# Mutating a minibinder against a pentatricopeptide repeat protein

The target was a pentatricopeptide repeat-containing protein from Glycine subgen. Soja.

Target sequence: MPQRNIFSYNAILSVLTKFGKLDEALNVLKSMSEPDQCSWNAMVSSFAQHDRFEEALKFFDAMHSEDFVLSEHLFGSALSACSGLTDLNMVVQIHALISKSR

Starting minibinder: SIEGMSPEELLEKERRLIKRIKEMVKSDDDQSDILKRTAETVDKIFSKVEEVAAKNGNKDLLMMLLRMLQLIMRMMLKRYEEKAKKKKKQ

Predicted complex (target, then binder):
Amino acid sequence: MPQRNIFSYNAILSVLTKFGKLDEALNVLKSMSEPDQCSWNAMVSSFAQHDRFEEALKFFDAMHSEDFVLSEHLFGSALSACSGLTDLNMVVQIHALISKSR
Amino acid sequence: SIEGMSPEELLEKERRLIKRIKEMVKSDDDQSDILKRTAETVDKIFSKVEEVAAKNGNKDLLMMLLRMLQLIMRMMLKRYEEKAKKKKKQ
């Protein structure tokens, strides 16, 4: 395995994120000396896709703070995460009401 | 700063920003399409956020959502203004 190759790290990230191994993907990301645009795009998109909405938004915010390019596709992922986090909050409120009524 | 604002203040600020951008792009169909589509999407999400806020939801979550919507809209507006300036120089 070519550990010095950015394409190899990004391929590993892609596999881990697609199968929902998001904490393992975080560990791989942390081991990378210079994550690139592709690395960060994969993290934002996959975390949003796997309902880790808050973390996806934190990655998006970090990309902005570090002056990475925020493409229109990535804005879509961030907006999807905002929508999902809003819907999740509504579900949590309903769950709390049901628990109280028991 | 945004981080020092109450949820109510940030709600009003975001509402005004969305309204301003919608009015700005109303008369320019050529180069504002991406900004228009983004503003419409943000408006839909913002409406859901307002509904959550009315139900006395989690304030930390609300602040995060409002901050992110504000960031996205301001970034898109900045890109629109930069492109408009380049077109006038040509």
């Amino acid at each position: 395995m070519p550990q010095r190759n950015i394409f190899s790290y990004n391929a590993i990230l892609s596999v881990l994120t697609k199968f929902g191994k998001l904490d393992e993907a975080l560990n791989v990301l942390k081991s990378m000396s210079e994550p690139d645009q592709c690395s960060w795009n994969a993290m934002v998109s996959s975390f949003a896709q796997h309902d880790r909405f808050e973390e996806a938004l934190k990655f998006f915010d970090a990309m902005h703070s570090e002056d990475f390019v925020l493409s229109e596709h990535l804005f879509g992922s961030a907006l999807s995460a905002c929508s999902g986090l809003t819907d999740l909050n509504m579900v949590v409120q309903i769950h709390a009401l049901i628990s109280k009524s028991r | 700063s945004i981080e020092g604002m109450s949820p109510e203040e940030l709600l009003e600020k975001e509402r005004r920003l969305i309204k301003r951008i919608k009015e700005m792009v109303k008369s320019d169909d050529d180069q504002s399409d991406i900004l228009k589509r983004t503003a419409e999407t943000v408006d839909k999400i913002f409406s859901k956020v307002e509904e959550v806020a009315a139900k006395n939801g989690n304030k930390d979550l609300l602040m995060m959502l409002l901050r992110m919507l504000q960031l996205i809209m301001r970034m898109m507006l900045k890109r629109y203004e930069e492109k408009a300036k380049k077109k006038k120089k040509q």

Nothing was measured in a lab: every structure and outcome here came from computer prediction.

## 1. Leu65Arg

Leu65Arg made predicted binding far weaker and was dropped. Leu65, on the binder's third helix, had rested against the target's Cys82, Leu85 and Thr86. With arginine there, the binder could not be placed reliably, probably because this uncharged patch offered nothing to offset the cost of burying a charge.

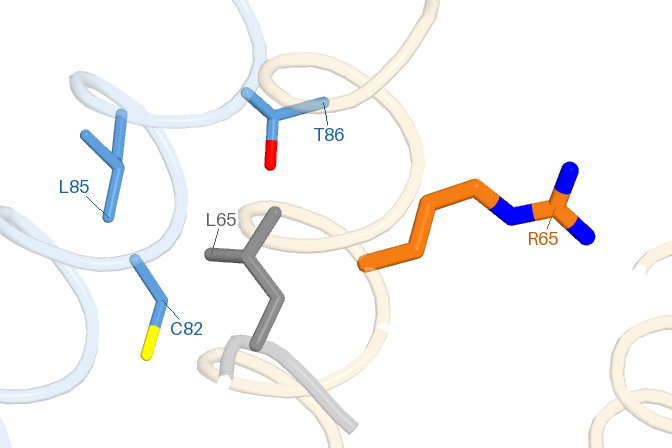
Leu65Arg laid onto the earlier design's pose, with the old side chain in gray, the new one in orange and target residues Cys82, Leu85 and Thr86 in blue. The close-ups each come from a single predicted structure, whose polar contacts are dashed; the text goes by what most predictions agree on, which may be fewer bonds.

## 2. Arg67Thr

With Arg67Thr, the design ranked far lower, so the starting sequence stayed. Arg67, on binder helix 3, had formed a salt bridge with the target's Asp61, and the mutant had no dependable binding arrangement. Short, neutral threonine could not replace that bridge, but it also favors helices less than arginine does, so the cause was uncertain.

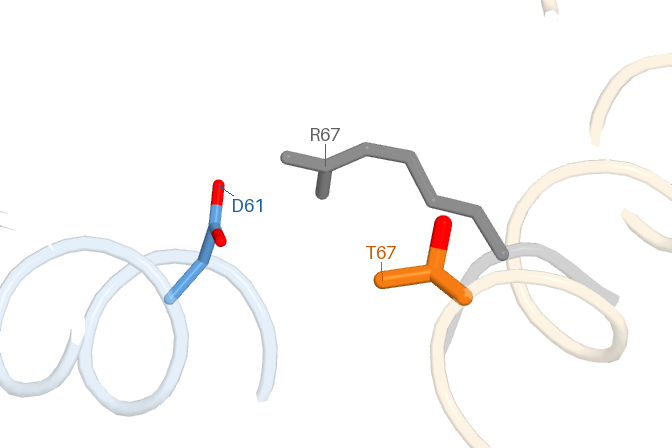
Arg67Thr overlaid on the earlier pose, beside the target's Asp61.

## 3. Thr41Lys + Leu65Ile

The modelled interaction got stronger with Thr41Lys + Leu65Ile, making this the best design so far. On binder helix 2, Thr41 had leaned on the target's Leu79, whereas Lys41 only grazed Gly76, Leu79 and Ser80. On helix 3, Ile65 held on to the target's Leu85 and Thr86 but left Cys82.

Elsewhere, binder residues Leu35, Thr38 and Ile72 picked up the target's Glu72, Phe75 and Ala78, respectively. Some contacts disappeared, including the salt bridge from the binder's Arg67, which suggested that the bridge itself was dispensable. Neither mutation could be credited alone, and both were carried forward.

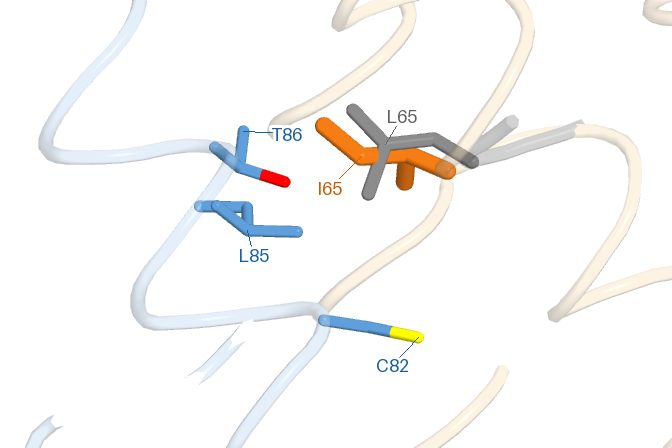
Leu65Ile with the target's Cys82, Leu85 and Thr86.

## 4. Val52Ile

Val52Ile left predicted binding essentially unchanged and was not kept. Val52, on binder helix 2, had touched the target's Asn89 and Met90, and the larger isoleucine also reached Thr86. However, the binder's Val49 lost its own contact with that threonine, and the gains and losses across the interface seemed to cancel.

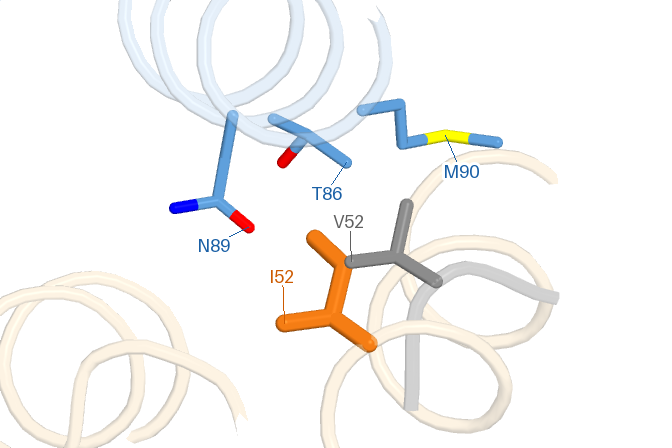
Val52Ile near target residues Thr86, Asn89 and Met90.

## 5. Arg79Thr

Arg79Thr weakened the modelled interaction and was set aside. From binder helix 3, Arg79 had made a hydrogen bond to the backbone of the target's Leu70 and a salt bridge with its Glu72. Threonine merely sat against Leu70, presumably lacking the reach and charge to do more. The binder's Arg37 paired with Glu72 instead, which apparently did not make up the loss.

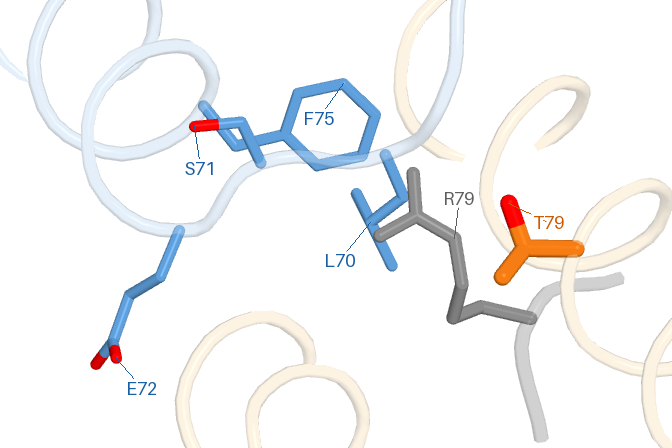
Arg79Thr with the target's Leu70, Ser71, Glu72 and Phe75.

## 6. Ile72Leu

The Ile72Leu mutant ranked far below the best design so far and was discarded. Ile72, on binder helix 3, had nestled among the target's Phe60, Ala78 and Leu79, and with leucine no trustworthy complex emerged. The two side chains share size and hydrophobic character but branch at different carbons, so this site appeared to select for shape.

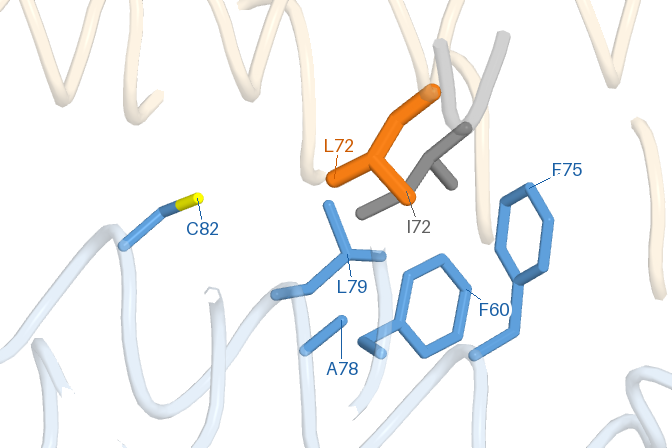
Ile72Leu among target residues Phe60, Phe75, Ala78, Leu79 and Cys82.

## 7. Thr38Met + Met68Leu

Predicted binding was much weaker after Thr38Met + Met68Leu, and neither mutation was retained. Thr38, on binder helix 2, had touched the target's Phe75, while Met68, on helix 3, had reached the target's Leu57, Phe60 and Cys82. The double mutant's position on the target was uncertain. Added bulk at 38 or new branching at 68 could have interfered, but this step could not separate them.

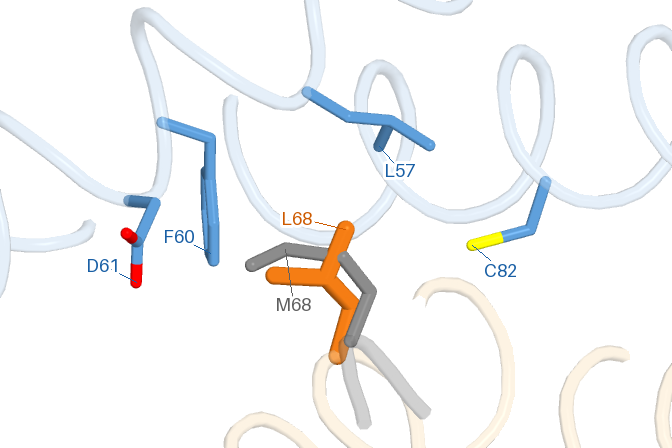
Met68Leu with the target's Leu57, Phe60, Asp61 and Cys82.

## 8. Arg79Phe

Arg79Phe sent the design far down the ranking, so the binder kept its arginine. No reliable complex was predicted. Phenylalanine could supply neither the hydrogen bond to the target's Leu70 backbone nor the salt bridge to its Glu72. Threonine had lost those too at a smaller cost, suggesting that the rigid ring also fitted poorly.

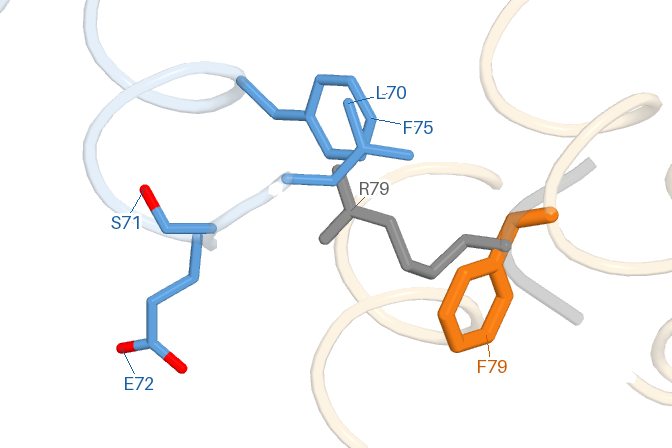
Arg79Phe beside target residues Leu70, Ser71, Glu72 and Phe75.

## 9. Ile34His + Met76Phe

Together, Ile34His + Met76Phe gave weaker predicted binding and were not adopted. His34, on binder helix 2, still lay against the target's Glu72, and Phe76, on helix 3, still met the target's Phe75. Among other shifts, the binder's Leu35 and Thr38 lost their respective contacts with those same residues. The new rings may have disturbed nearby packing, though neither could be blamed individually.

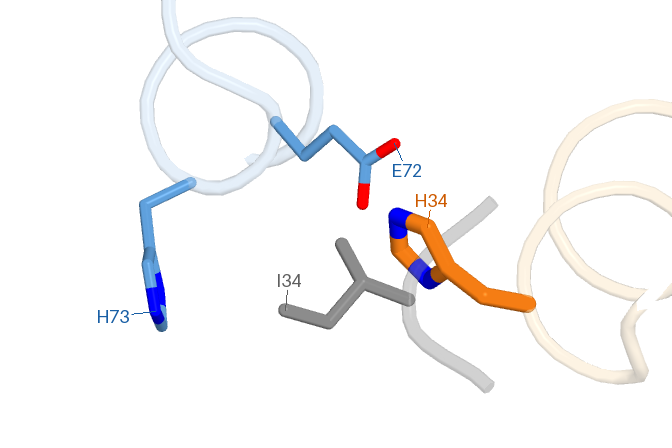
Ile34His with the target's Glu72 and His73.

## 10. Met68Leu

On its own, Met68Leu made the modelled interaction far weaker and was rejected. The binder again had no convincing placement, so this mutation was enough to produce a drop like that in step 7, leaving the effect of Thr38Met unknown. Flexible, unbranched methionine probably fitted among the target's Leu57, Phe60 and Cys82 in a way that forked leucine could not.

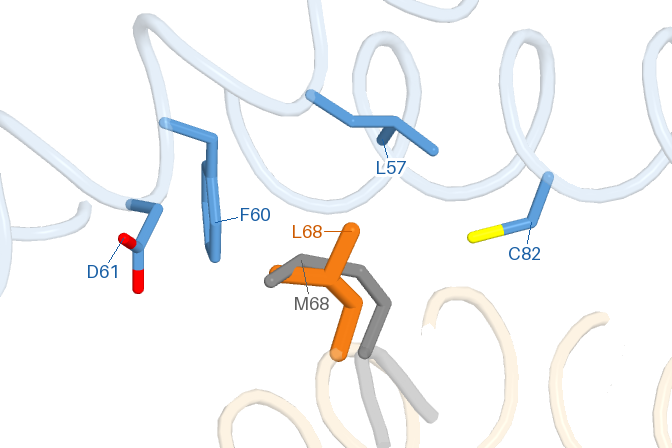
Met68Leu facing target residues Leu57, Phe60, Asp61 and Cys82.

## 11. Arg79His

Arg79His ranked far lower, leaving the best design so far in place. The prediction offered no clear bound arrangement. Histidine is shorter than arginine and mostly neutral, so it was unlikely to preserve the links to the target's Leu70 and Glu72. Like phenylalanine, it put a ring where a long, flexible, charged chain seemed to suit.

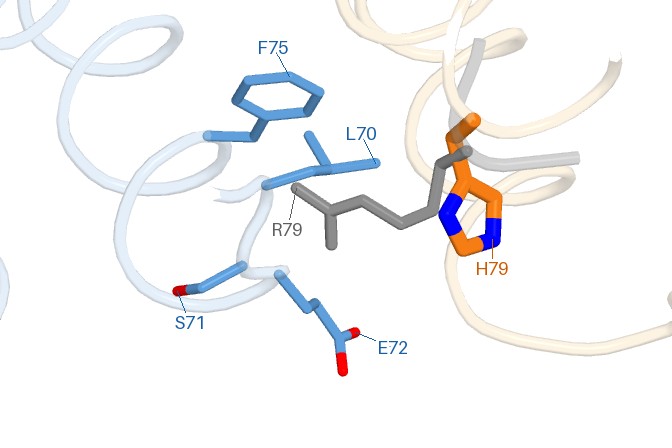
Arg79His with the target's Leu70, Ser71, Glu72 and Phe75.

## 12. Met68Gln

Predicted binding weakened with Met68Gln, so the binder's methionine stayed. Glutamine kept contact with the target's Leu57 but gave up Phe60 and Cys82. It cost less than leucine had, which suggested that an unbranched chain preserved part of the fit, even though a polar amide was a poor match for these hydrophobic neighbors.

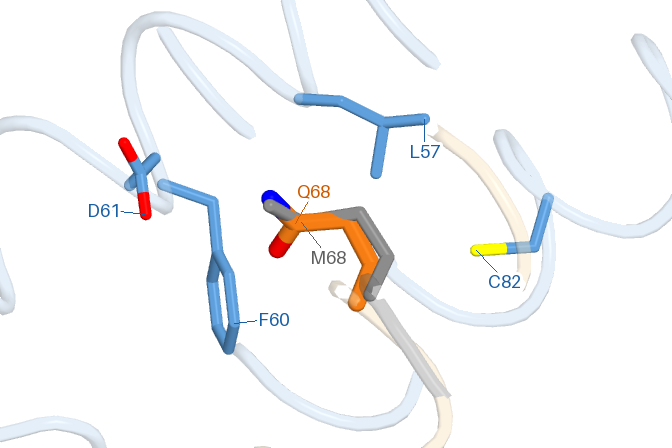
Met68Gln near target residues Leu57, Phe60, Asp61 and Cys82.

## 13. Met76Val

The ranking held about level with Met76Val, which was not carried forward. Met76, on binder helix 3, had pressed against the target's Phe75, whereas the smaller valine only brushed it. Close packing from this position therefore seemed to contribute little.

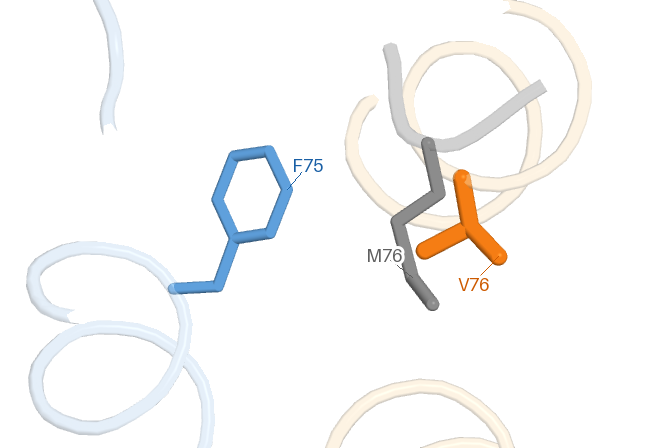
Met76Val beside the target's Phe75.

## 14. Thr38Asn

Thr38Asn strengthened predicted binding and joined the best design so far. On binder helix 2, threonine had simply touched the target's Phe75. Asparagine instead made a hydrogen bond to the backbone of the target's Glu72 and lay against its Leu79, while the binder's Ile45 regained the target's Cys82. The amide reaches farther than threonine's hydroxyl, and its new bond plausibly helped anchor the helix.

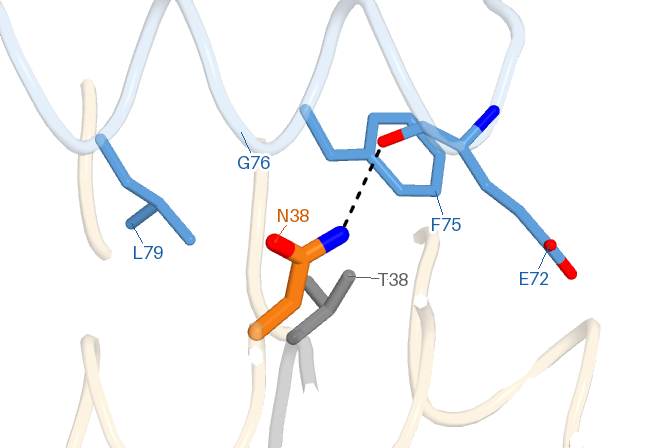
Thr38Asn with target residues Glu72, Phe75, Gly76 and Leu79.

## 15. Met64Phe

With Met64Phe, the design ranked higher and became the best design so far. Met64, on binder helix 3, had contacted only the target's Glu54, and phenylalanine extended this to Leu57 and Leu85. Covering those leucines with a broad hydrophobic ring likely outweighed the losses nearby, such as the contact between the binder's Met68 and the target's Phe60.

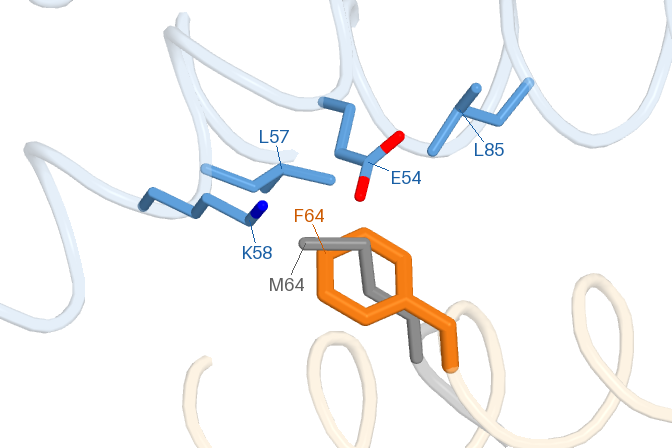
Met64Phe among the target's Glu54, Leu57, Lys58 and Leu85.

## 16. Met75Pro

The modelled interaction got weaker with Met75Pro, and the mutation was dropped. Met75, on binder helix 3, had spanned the target's His64, Leu70 and Phe75, and proline no longer reached His64. Proline also lacks the backbone hydrogen that helps hold a helix together, so local strain may have added to the loss.

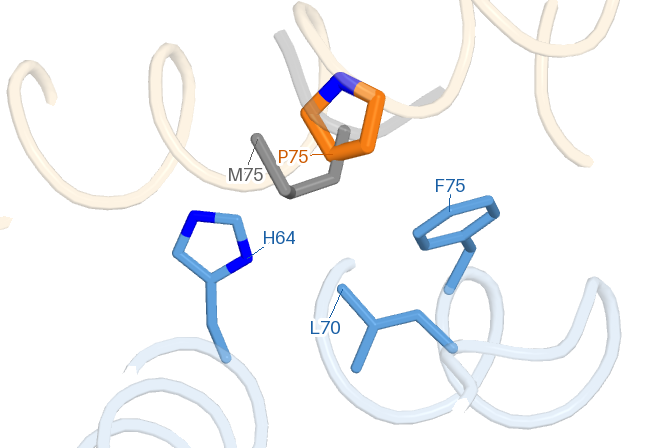
Met75Pro with target residues His64, Leu70 and Phe75.

## 17. Met76Arg

Met76Arg left predicted binding far weaker and was not kept. The binder's Met76 had rested on the target's Phe75, and the mutant could not be positioned with any certainty. Since valine had been tolerated, lost packing seemed a less likely cause than the arrival of a long, charged side chain beside a hydrophobic surface.

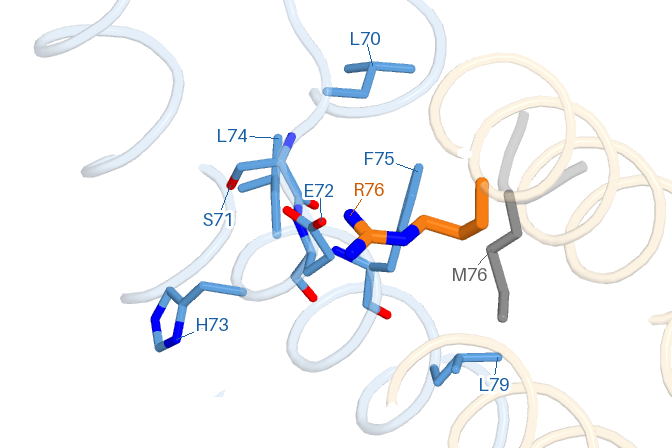
Met76Arg overlaid on the earlier pose, near target residues including Leu70, Glu72, Phe75 and Leu79.

## The resulting design

The best design overall carried Thr38Asn + Thr41Lys + Met64Phe + Leu65Ile. It ranked far higher than the start, and its interface was predicted with confidence.

Final sequence: SIEGMSPEELLEKERRLIKRIKEMVKSDDDQSDILKRNAEKVDKIFSKVEEVAAKNGNKDLLMFILRMLQLIMRMMLKRYEEKAKKKKKQ

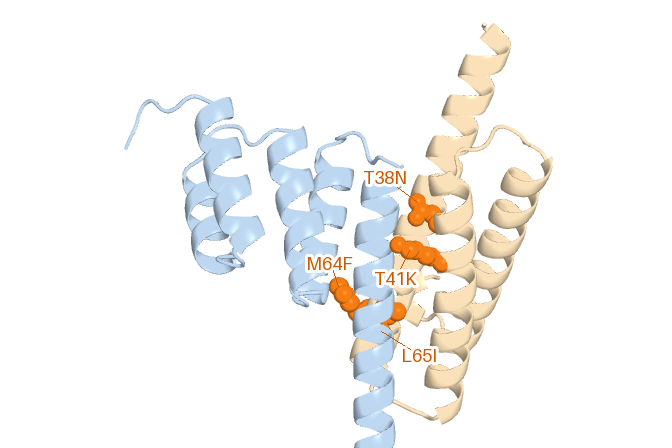
The whole final complex, with the target in pale blue, the binder in pale orange and the side chains that differ from the start as orange spheres.

## What this target wants from a binder

The predictions favored two helices covering a largely hydrophobic surface with closely fitted side chains. On binder helix 3, that meant isoleucine at 72 against the target's Phe60, Phe75, Ala78 and Leu79, unbranched methionine at 68 against its Leu57, and phenylalanine at 64 across its Leu57 and Leu85. Methionine suited binder position 75, while 65 accepted leucine or isoleucine and 76 accepted methionine or valine. On helix 2, Val42 and Ile45 also covered the target's Leu79, though neither was varied.

Around that core, the predictions favored polar side chains with enough reach: asparagine at binder position 38 for the backbone of the target's Glu72, and arginine at 79 for its charge. Arginine was also preferred to threonine at binder position 67, for reasons the final contacts did not explain.

The changes to avoid, by these predictions, were arginine at binder positions 65 or 76, rings or a short side chain at 79, glutamine at 68 and proline at 75. Even leucine, a seemingly mild substitute at 68 or 72, made predicted binding far weaker, so shape appeared to matter as well as hydrophobicity.